Replacements in a minibinder against an actinomycete YbaB/EbfC protein

The target is a nucleoid-associated protein of the YbaB/EbfC family from Actinomycetes.

Target sequence: MQDLDSGPRPPRLDHERLRTNLLTVQQELGRVRATADSDDGLVSATVGGRGELLDLVLDPRIYRSTDSTALAETILGTVRDAVELAADEAFELTRDVLSAKATRDRADLAFDPLLEQLDRGGRP

Starting binder sequence: SAFAVYQIPEQQLNLLLDIFDRIFEGNAPTEEEVRQMTEKYKEKALEAVRKAGLDEALKMVEEAFKEIEEVALDFWETLVEDAAN

Predicted starting complex, target first:
Amino acid sequence: MQDLDSGPRPPRLDHERLRTNLLTVQQELGRVRATADSDDGLVSATVGGRGELLDLVLDPRIYRSTDSTALAETILGTVRDAVELAADEAFELTRDVLSAKATRDRADLAFDPLLEQLDRGGRP
Amino acid sequence: SAFAVYQIPEQQLNLLLDIFDRIFEGNAPTEEEVRQMTEKYKEKALEAVRKAGLDEALKMVEEAFKEIEEVALDFWETLVEDAAN
């Protein structure tokens, strides 16, 4: 039926590629980890994407002081710093797909791998 | 500080995937349902921010989901049109 008019069809949307891209970003978001160090270098904290503490390293020099309150405050600050770094990474990972400003400016581009394929149909 | 901020991009991604999967599983949402789904994922992010005690981030959630709704509607419209072919 459509044989004589079956010259090159426009490319279909690559639904598998679009879904895979979204899932890949979701997977990378779930793998986000960030490490921060205290100013004195005695505390290192690593957190995951949801703020979960994954690792806490205390340099043995912490035992030179008996001020446990100051140490606790340093640990909490270091964890907080790591959480902020992890959040920065999460926003960078999703910026091209989900960032409200990038999405508004690039609404046609956020899902444009498929539209770009259509635009390039005569070229690639 | 930023503990619950991860919930914003995570729930935004979940929204887009949910829309995609419904369309290509033969259960396409209506426009009103897309708006309701946006509210559903917004509420999940709000809950996480409240649990973390980050009242300042509540405004971030509201702004982010106001903006992602436009993205979600455009995404839905594009995919529904393509799936109809």

All structures and binding outcomes here are computed, with each outcome judged from a predicted interface rather than measured.

The first mutant changes the starting binder, the initial baseline, by L to A at position 13 and E to Q at position 67. Predicted binding is greatly reduced, and the complex cannot be modelled reliably. Binder L13, in helix 1, normally lies against target V25, Q26, T94 and L98, while E67, in helix 3, has no consistent partner. The likelier cause is that alanine is too small for this largely nonpolar site.

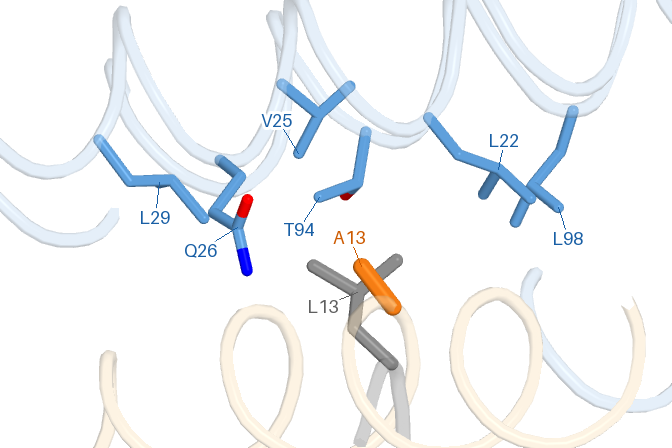
L to A at binder position 13 near target V25, Q26, T94 and L98, with the old side chain gray, the new one orange and target residues blue. In every panel, a dashed line is a polar contact in that particular model; the description keeps to bonds found in a majority of the models.

Replacing F to Y at position 3, Y to W at position 6 and F to Y at position 20 has a negative predicted effect. Binder residue 3 trades target G51 and V83 for R50, and W6 trades A86 and A87 for L29 and G30. Binder Y20 hydrogen-bonds to the target backbone at H15 and E16 but leaves L18. The binder repositions, and its V5 and P9 lose target F91, suggesting that the new bonds do not repay the lost packing.

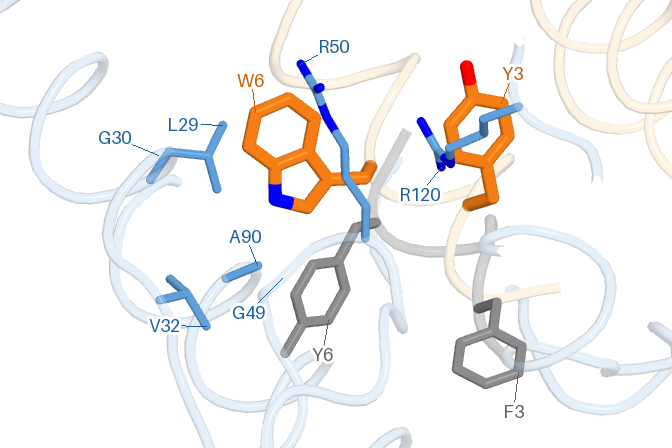
Y to W at position 6 and F to Y at position 3, with target L29, G30, G49 and R50.

A mutant with L to A at position 16 and L to K at position 17 is predicted to weaken binding sharply. No dependable binding mode emerges. The original leucines cover target L98, L22 and L23, so the changes probably remove hydrophobic surface while setting a charge against nonpolar residues.

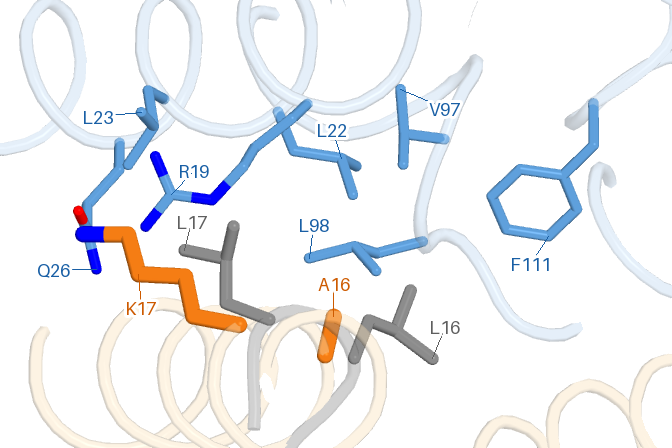
L to K at position 17 and L to A at position 16, overlaid on the earlier pose near target L22, L23 and L98.

With A to K at position 2, E to D at position 10 and Q to I at position 12, predicted binding is reduced. Binder D10 keeps the salt bridge to target R50, but K2 gives up V83 and E84 to graze G121 and G122, and I12 leaves L98. The binder moves, gaining a hydrogen bond from Y6 to the target R50 backbone but again losing target F91.

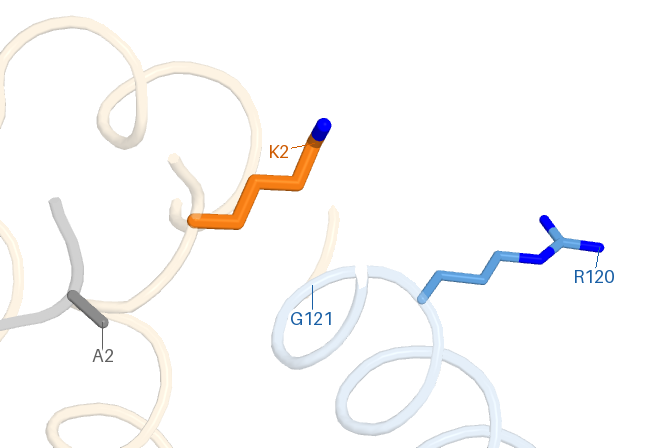
A to K at position 2 near target R120 and G121, with the old binder overlaid on the new pose.

For F to M at position 20 together with F to Y at position 75, predicted binding is essentially unchanged. Binder M20 meets target H15, L18 and R19 as phenylalanine does, suggesting that a flexible nonpolar chain can substitute for the ring. Binder Y75, in helix 3, exchanges target L18 and F111 for T103. The baseline is retained.

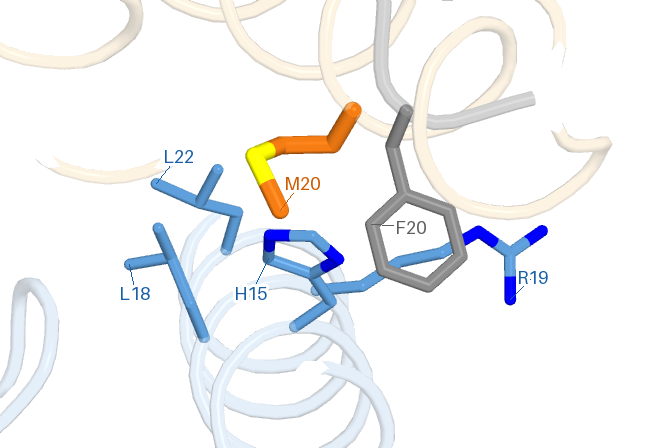
F to M at position 20, with target H15, L18, R19 and L22.

The combination of L to V at position 17, F to K at position 24 and E to L at position 67 has a strongly negative predicted effect. The binder's placement becomes uncertain. Valine may be too short to reach target L22 and L23, and is less suited to a helix, while lysine removes the ring that lies against target H15.

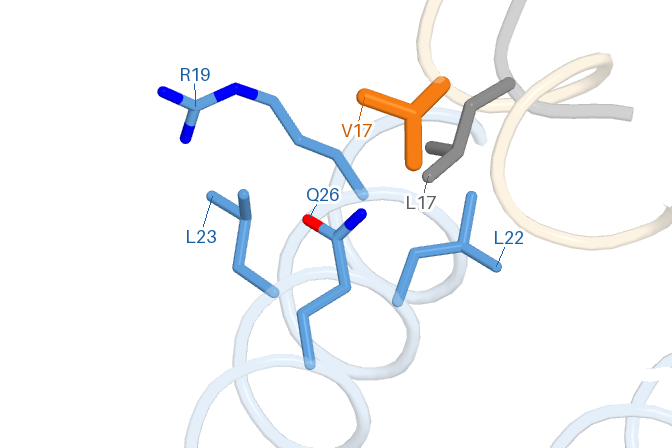
L to V at position 17, with target R19, L22, L23 and Q26.

Changing D to F at position 21 and D to Q at position 82 greatly reduces predicted binding. No reliable complex results. In the baseline, binder D21 forms a salt bridge with target R19 and binder D82 hydrogen-bonds to target H15. Phenylalanine cannot pair with arginine in that way, though either lost carboxylate could matter.

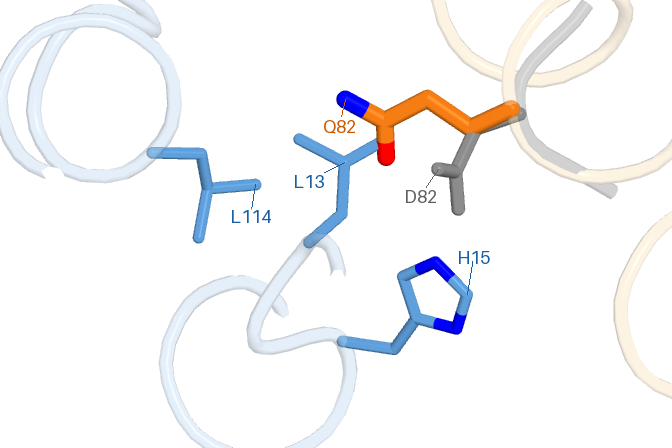
D to Q at position 82, overlaid on the earlier pose near target L13, H15 and L114.

Q to K at position 12, E to D at position 67 and T to E at position 78 are together predicted to weaken binding. Binder K12 still reaches target L98, D67 remains unpaired, and E78 loses a marginal contact with target L13. The binder settles differently, its V5 moving from target F91 to A87. These small changes offer no clear explanation.

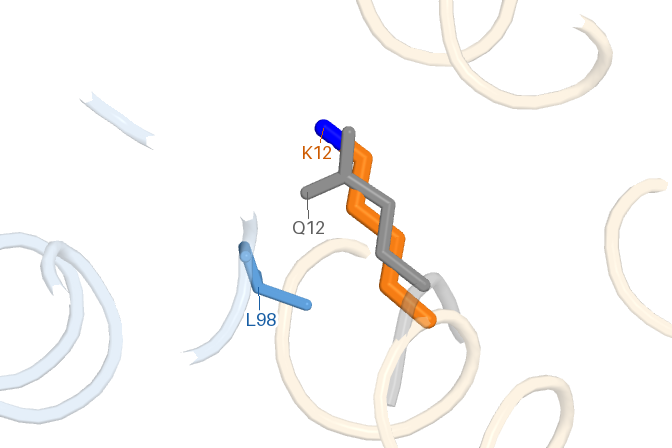
Q to K at position 12, beside target L98.

When Y to S at position 6 accompanies L to Q at position 17, predicted binding falls steeply. The model finds no trustworthy arrangement. Serine cannot span the target surface formed by G49, R50, A86 and A87 as tyrosine does, and glutamine brings a polar amide to target L22 and L23. Both plausibly cost packing.

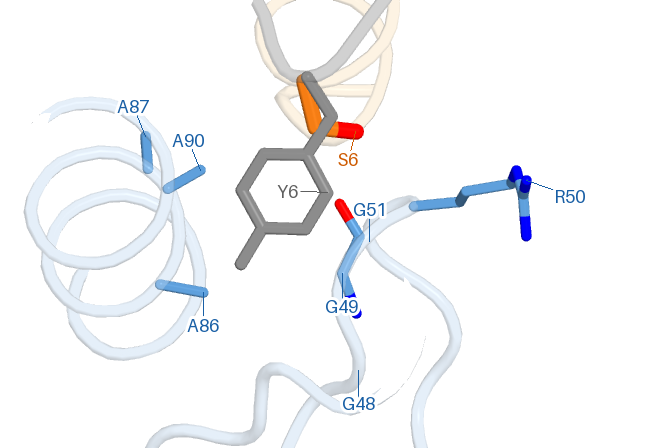
Y to S at position 6, overlaid on the earlier pose near target G49, R50, A86 and A87.

For F to E at position 3, F to Y at position 24 and A to Y at position 57, the predicted effect is positive. Binder E3 forms a salt bridge with target R50, replacing the phenylalanine's contacts with G51 and V83. Binder Y24 stays against target H15, Y57 has no regular partner, and V5 gains target A87. The charge pair is a plausible contributor, although it is not isolated. This mutant becomes the baseline.

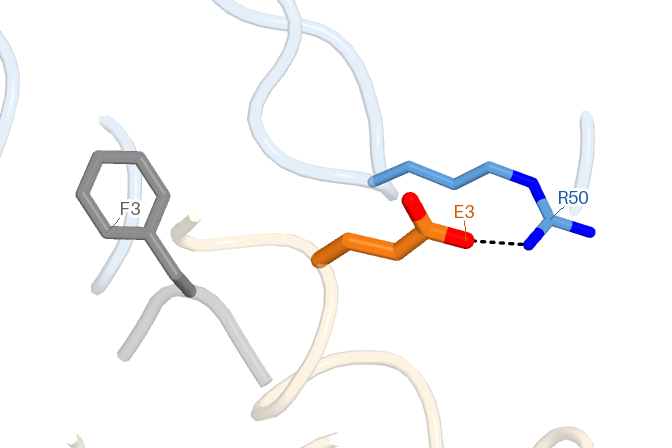
F to E at position 3 beside target R50, with the old binder overlaid on the new pose.

Introducing L to Y at position 13 and F to H at position 75 is predicted to weaken binding severely. The complex is no longer well defined. Tyrosine may crowd the leucine's site among target V25, Q26 and T94, while histidine offers a more polar ring where binder F75 meets target L18 and T103.

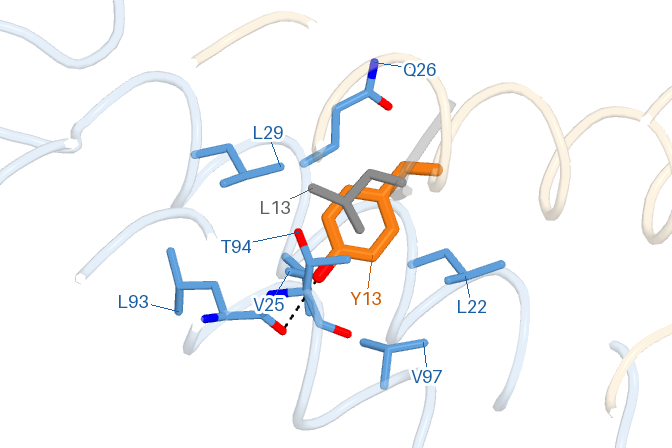
L to Y at position 13, with target L22, V25, Q26 and T94.

Predicted binding is reduced by D to E at position 82 with N to Q at position 85. Binder E82 still touches target L13 but loses the hydrogen bond to its backbone, and the terminal residue loses a backbone hydrogen bond with target R12. The salt bridge from binder E3 to target R50 also disappears. Each side chain grows by a methylene, which may disturb short-range polar geometry.

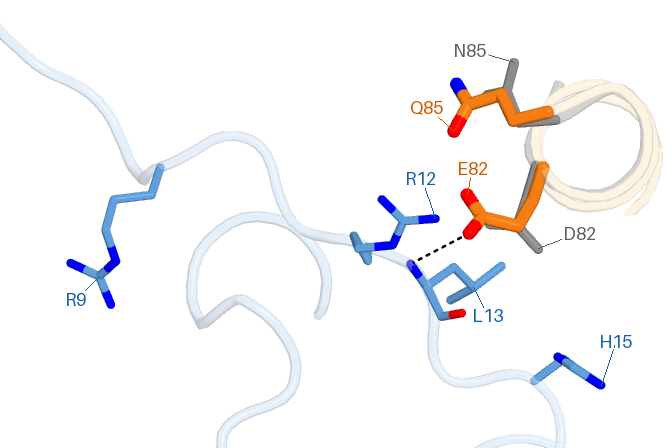
D to E at position 82 and N to Q at position 85, with target R12, L13 and H15.

E to F at position 3, paired with L to F at position 13, has a large negative predicted effect. The binder cannot be placed with confidence. The reversion removes a salt bridge to target R50, but the starting design docks with F3. This points toward the ring at position 13 fitting poorly beside target V25, Q26 and T94.

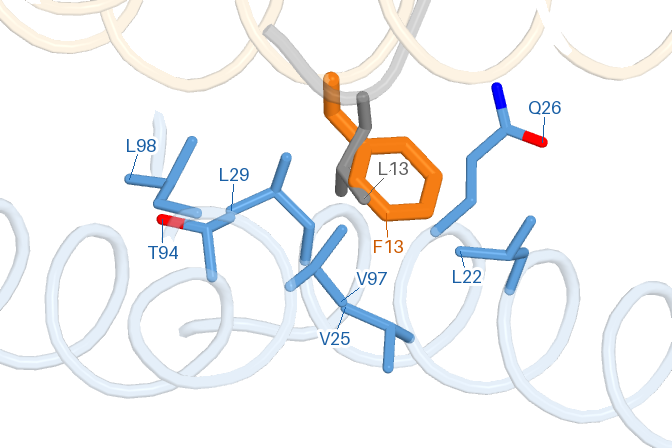
L to F at position 13, with target V25, Q26, T94 and L98.

The mutant carrying T to S at position 30 and I to F at position 68 is predicted to strengthen binding. Binder residue 30, in a loop, has no lasting target contact in either form. Binder F68 keeps the contact with target L98, which binder L13 now joins, while binder Y6 loses a hydrogen bond to the target L29 backbone. The larger ring may fill out this hydrophobic cluster. Both replacements enter the baseline.

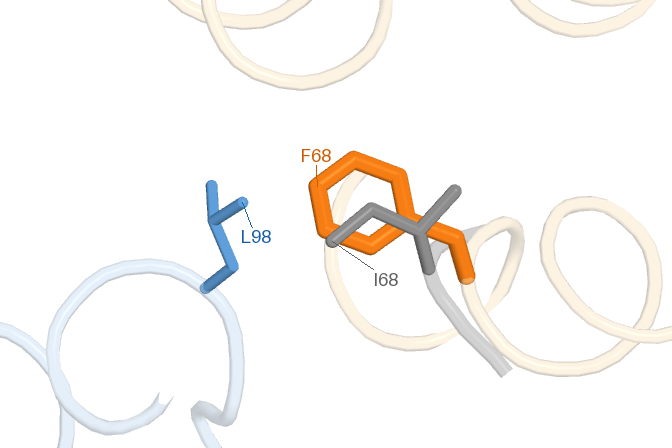
I to F at position 68, beside target L98.

With Q to D at position 7, Y to Q at position 24 and E to Y at position 70, predicted binding is much reduced. Binder Q24 hydrogen-bonds to target H15 in place of the ring contact, D7 loses a glancing contact with target R50, and residue 70 remains unengaged. Binder Y6 regains its backbone bond, but A2 and P9 lose target R50 and L29, respectively. Aromatic packing may serve H15 better than a hydrogen bond.

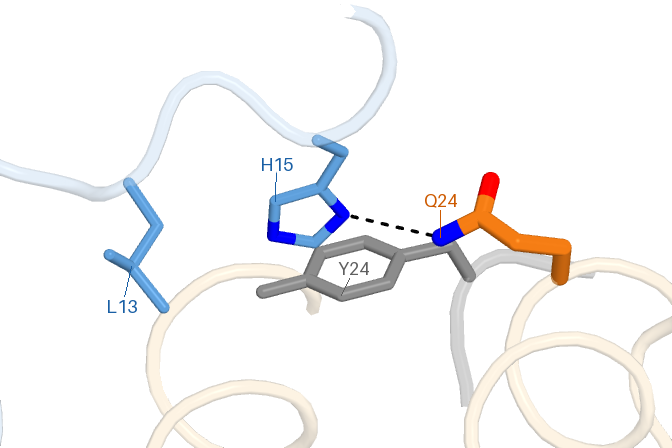
Y to Q at position 24, with target L13 and H15.

The predicted effect of P to D at position 9 and D to W at position 82 is strongly negative. No credible docked structure is obtained. Aspartate would put a charge where binder P9 meets target L29 and T94, probably at a desolvation cost. Tryptophan adds considerable bulk where binder D82 only brushes target P11.

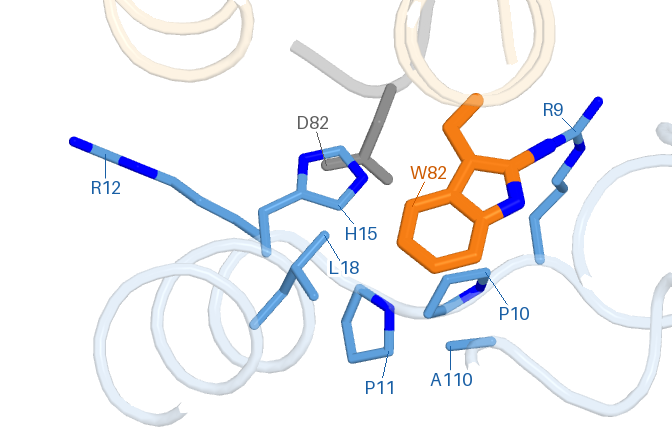
D to W at position 82, with target P11, R12 and H15.

Replacing L to V at position 13, F to Y at position 20 and V to A at position 71 markedly reduces predicted binding. Binder V13 retains target Q26 but loses V25 and L98. Binder Y20 again gains hydrogen bonding, here to target H15, while leaving L18, and A71 trades target A100 for a faint contact with L114. The binder is displaced, loosening the start of helix 1. The shorter side chains probably underfill the interface.

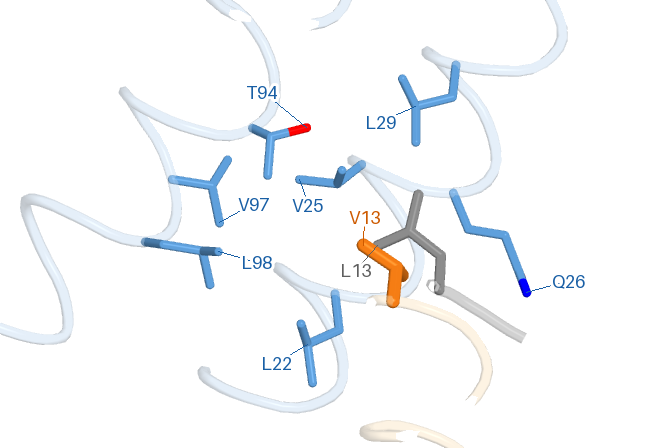
L to V at position 13, with target V25, Q26, T94 and L98.

E to D at position 70 with F to A at position 75 is predicted to weaken binding substantially. Binder residue 70 stays out of contact, while A75 touches target T103 instead of L18. Tyrosine also leaves L18 in an earlier mutant without a net penalty, so lost bulk is a likelier explanation than that contact alone.

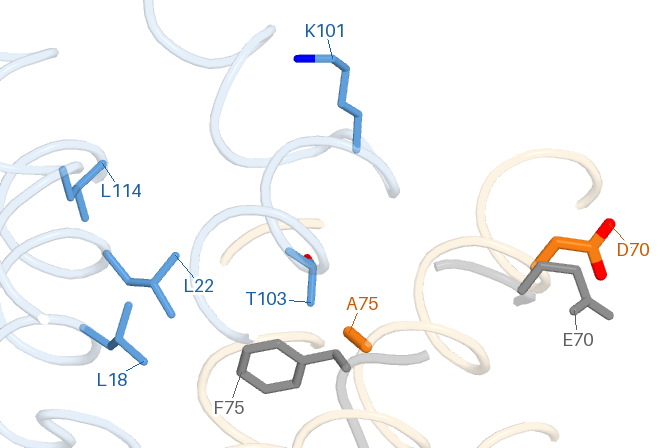
F to A at position 75 and E to D at position 70, with target L18, L22 and T103.

For V to T at position 5 and P to L at position 9, predicted binding is improved. Binder L9 keeps the proline's contacts with target L29 and T94 and adds A90, F91 and L114, while T5 reaches F91 as well as A87. Binder E10 exchanges its salt bridge to target R50 for a hydrogen bond to Q26, and binder Y6 leaves target G49. Leucine probably fills this hydrophobic site better and regularizes the helix, though threonine may contribute. Both replacements are kept.

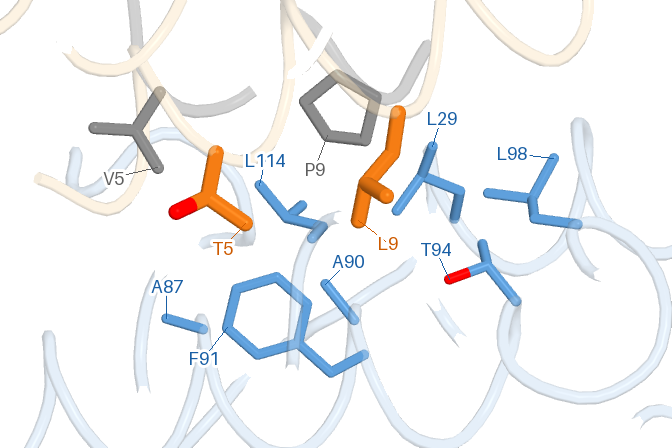
P to L at position 9 and V to T at position 5, with target L29, A87, A90, F91, T94 and L114.

This last mutant is the best overall, with a confidently modelled interface and predicted binding far above the start. It carries E3, T5, L9, Y24, S30, Y57 and F68.

Final binder sequence: SAEATYQILEQQLNLLLDIFDRIYEGNAPSEEEVRQMTEKYKEKALEAVRKAGLDEYLKMVEEAFKEFEEVALDFWETLVEDAAN

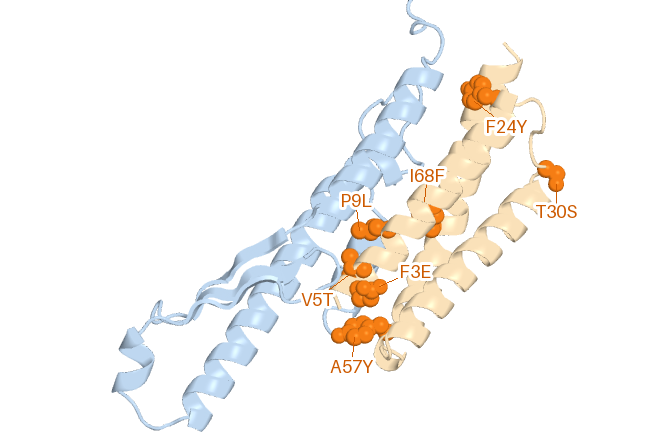
The final complex, with the target pale blue, the binder pale orange and side chains that differ from the start as orange spheres.

The predictions favor a binder whose first helix presents a continuous nonpolar face: leucine at 9 for target L29, F91 and T94, at 13 for V25, Q26 and L98, and at 16 and 17 for L22 and L23. Binder position 20 suits phenylalanine or methionine against target L18, and positions 6 and 24 suit tyrosine beside target R50 and H15. Helix 3 supports this face with aromatic bulk at 68 and 75, near target L98 and L18. Favored polar contacts run from binder E3 to target R50, D21 to R19, and E10 and N14 to Q26, with aspartate retained at 82.

The predictions disfavor resizing binder L13, shortening L17, putting charged or polar groups at 9 or 17, shrinking F75, and trading nonpolar packing for hydrogen bonds at 20 or 24. Because every mutant combines replacements, these preferences for individual positions remain inferences.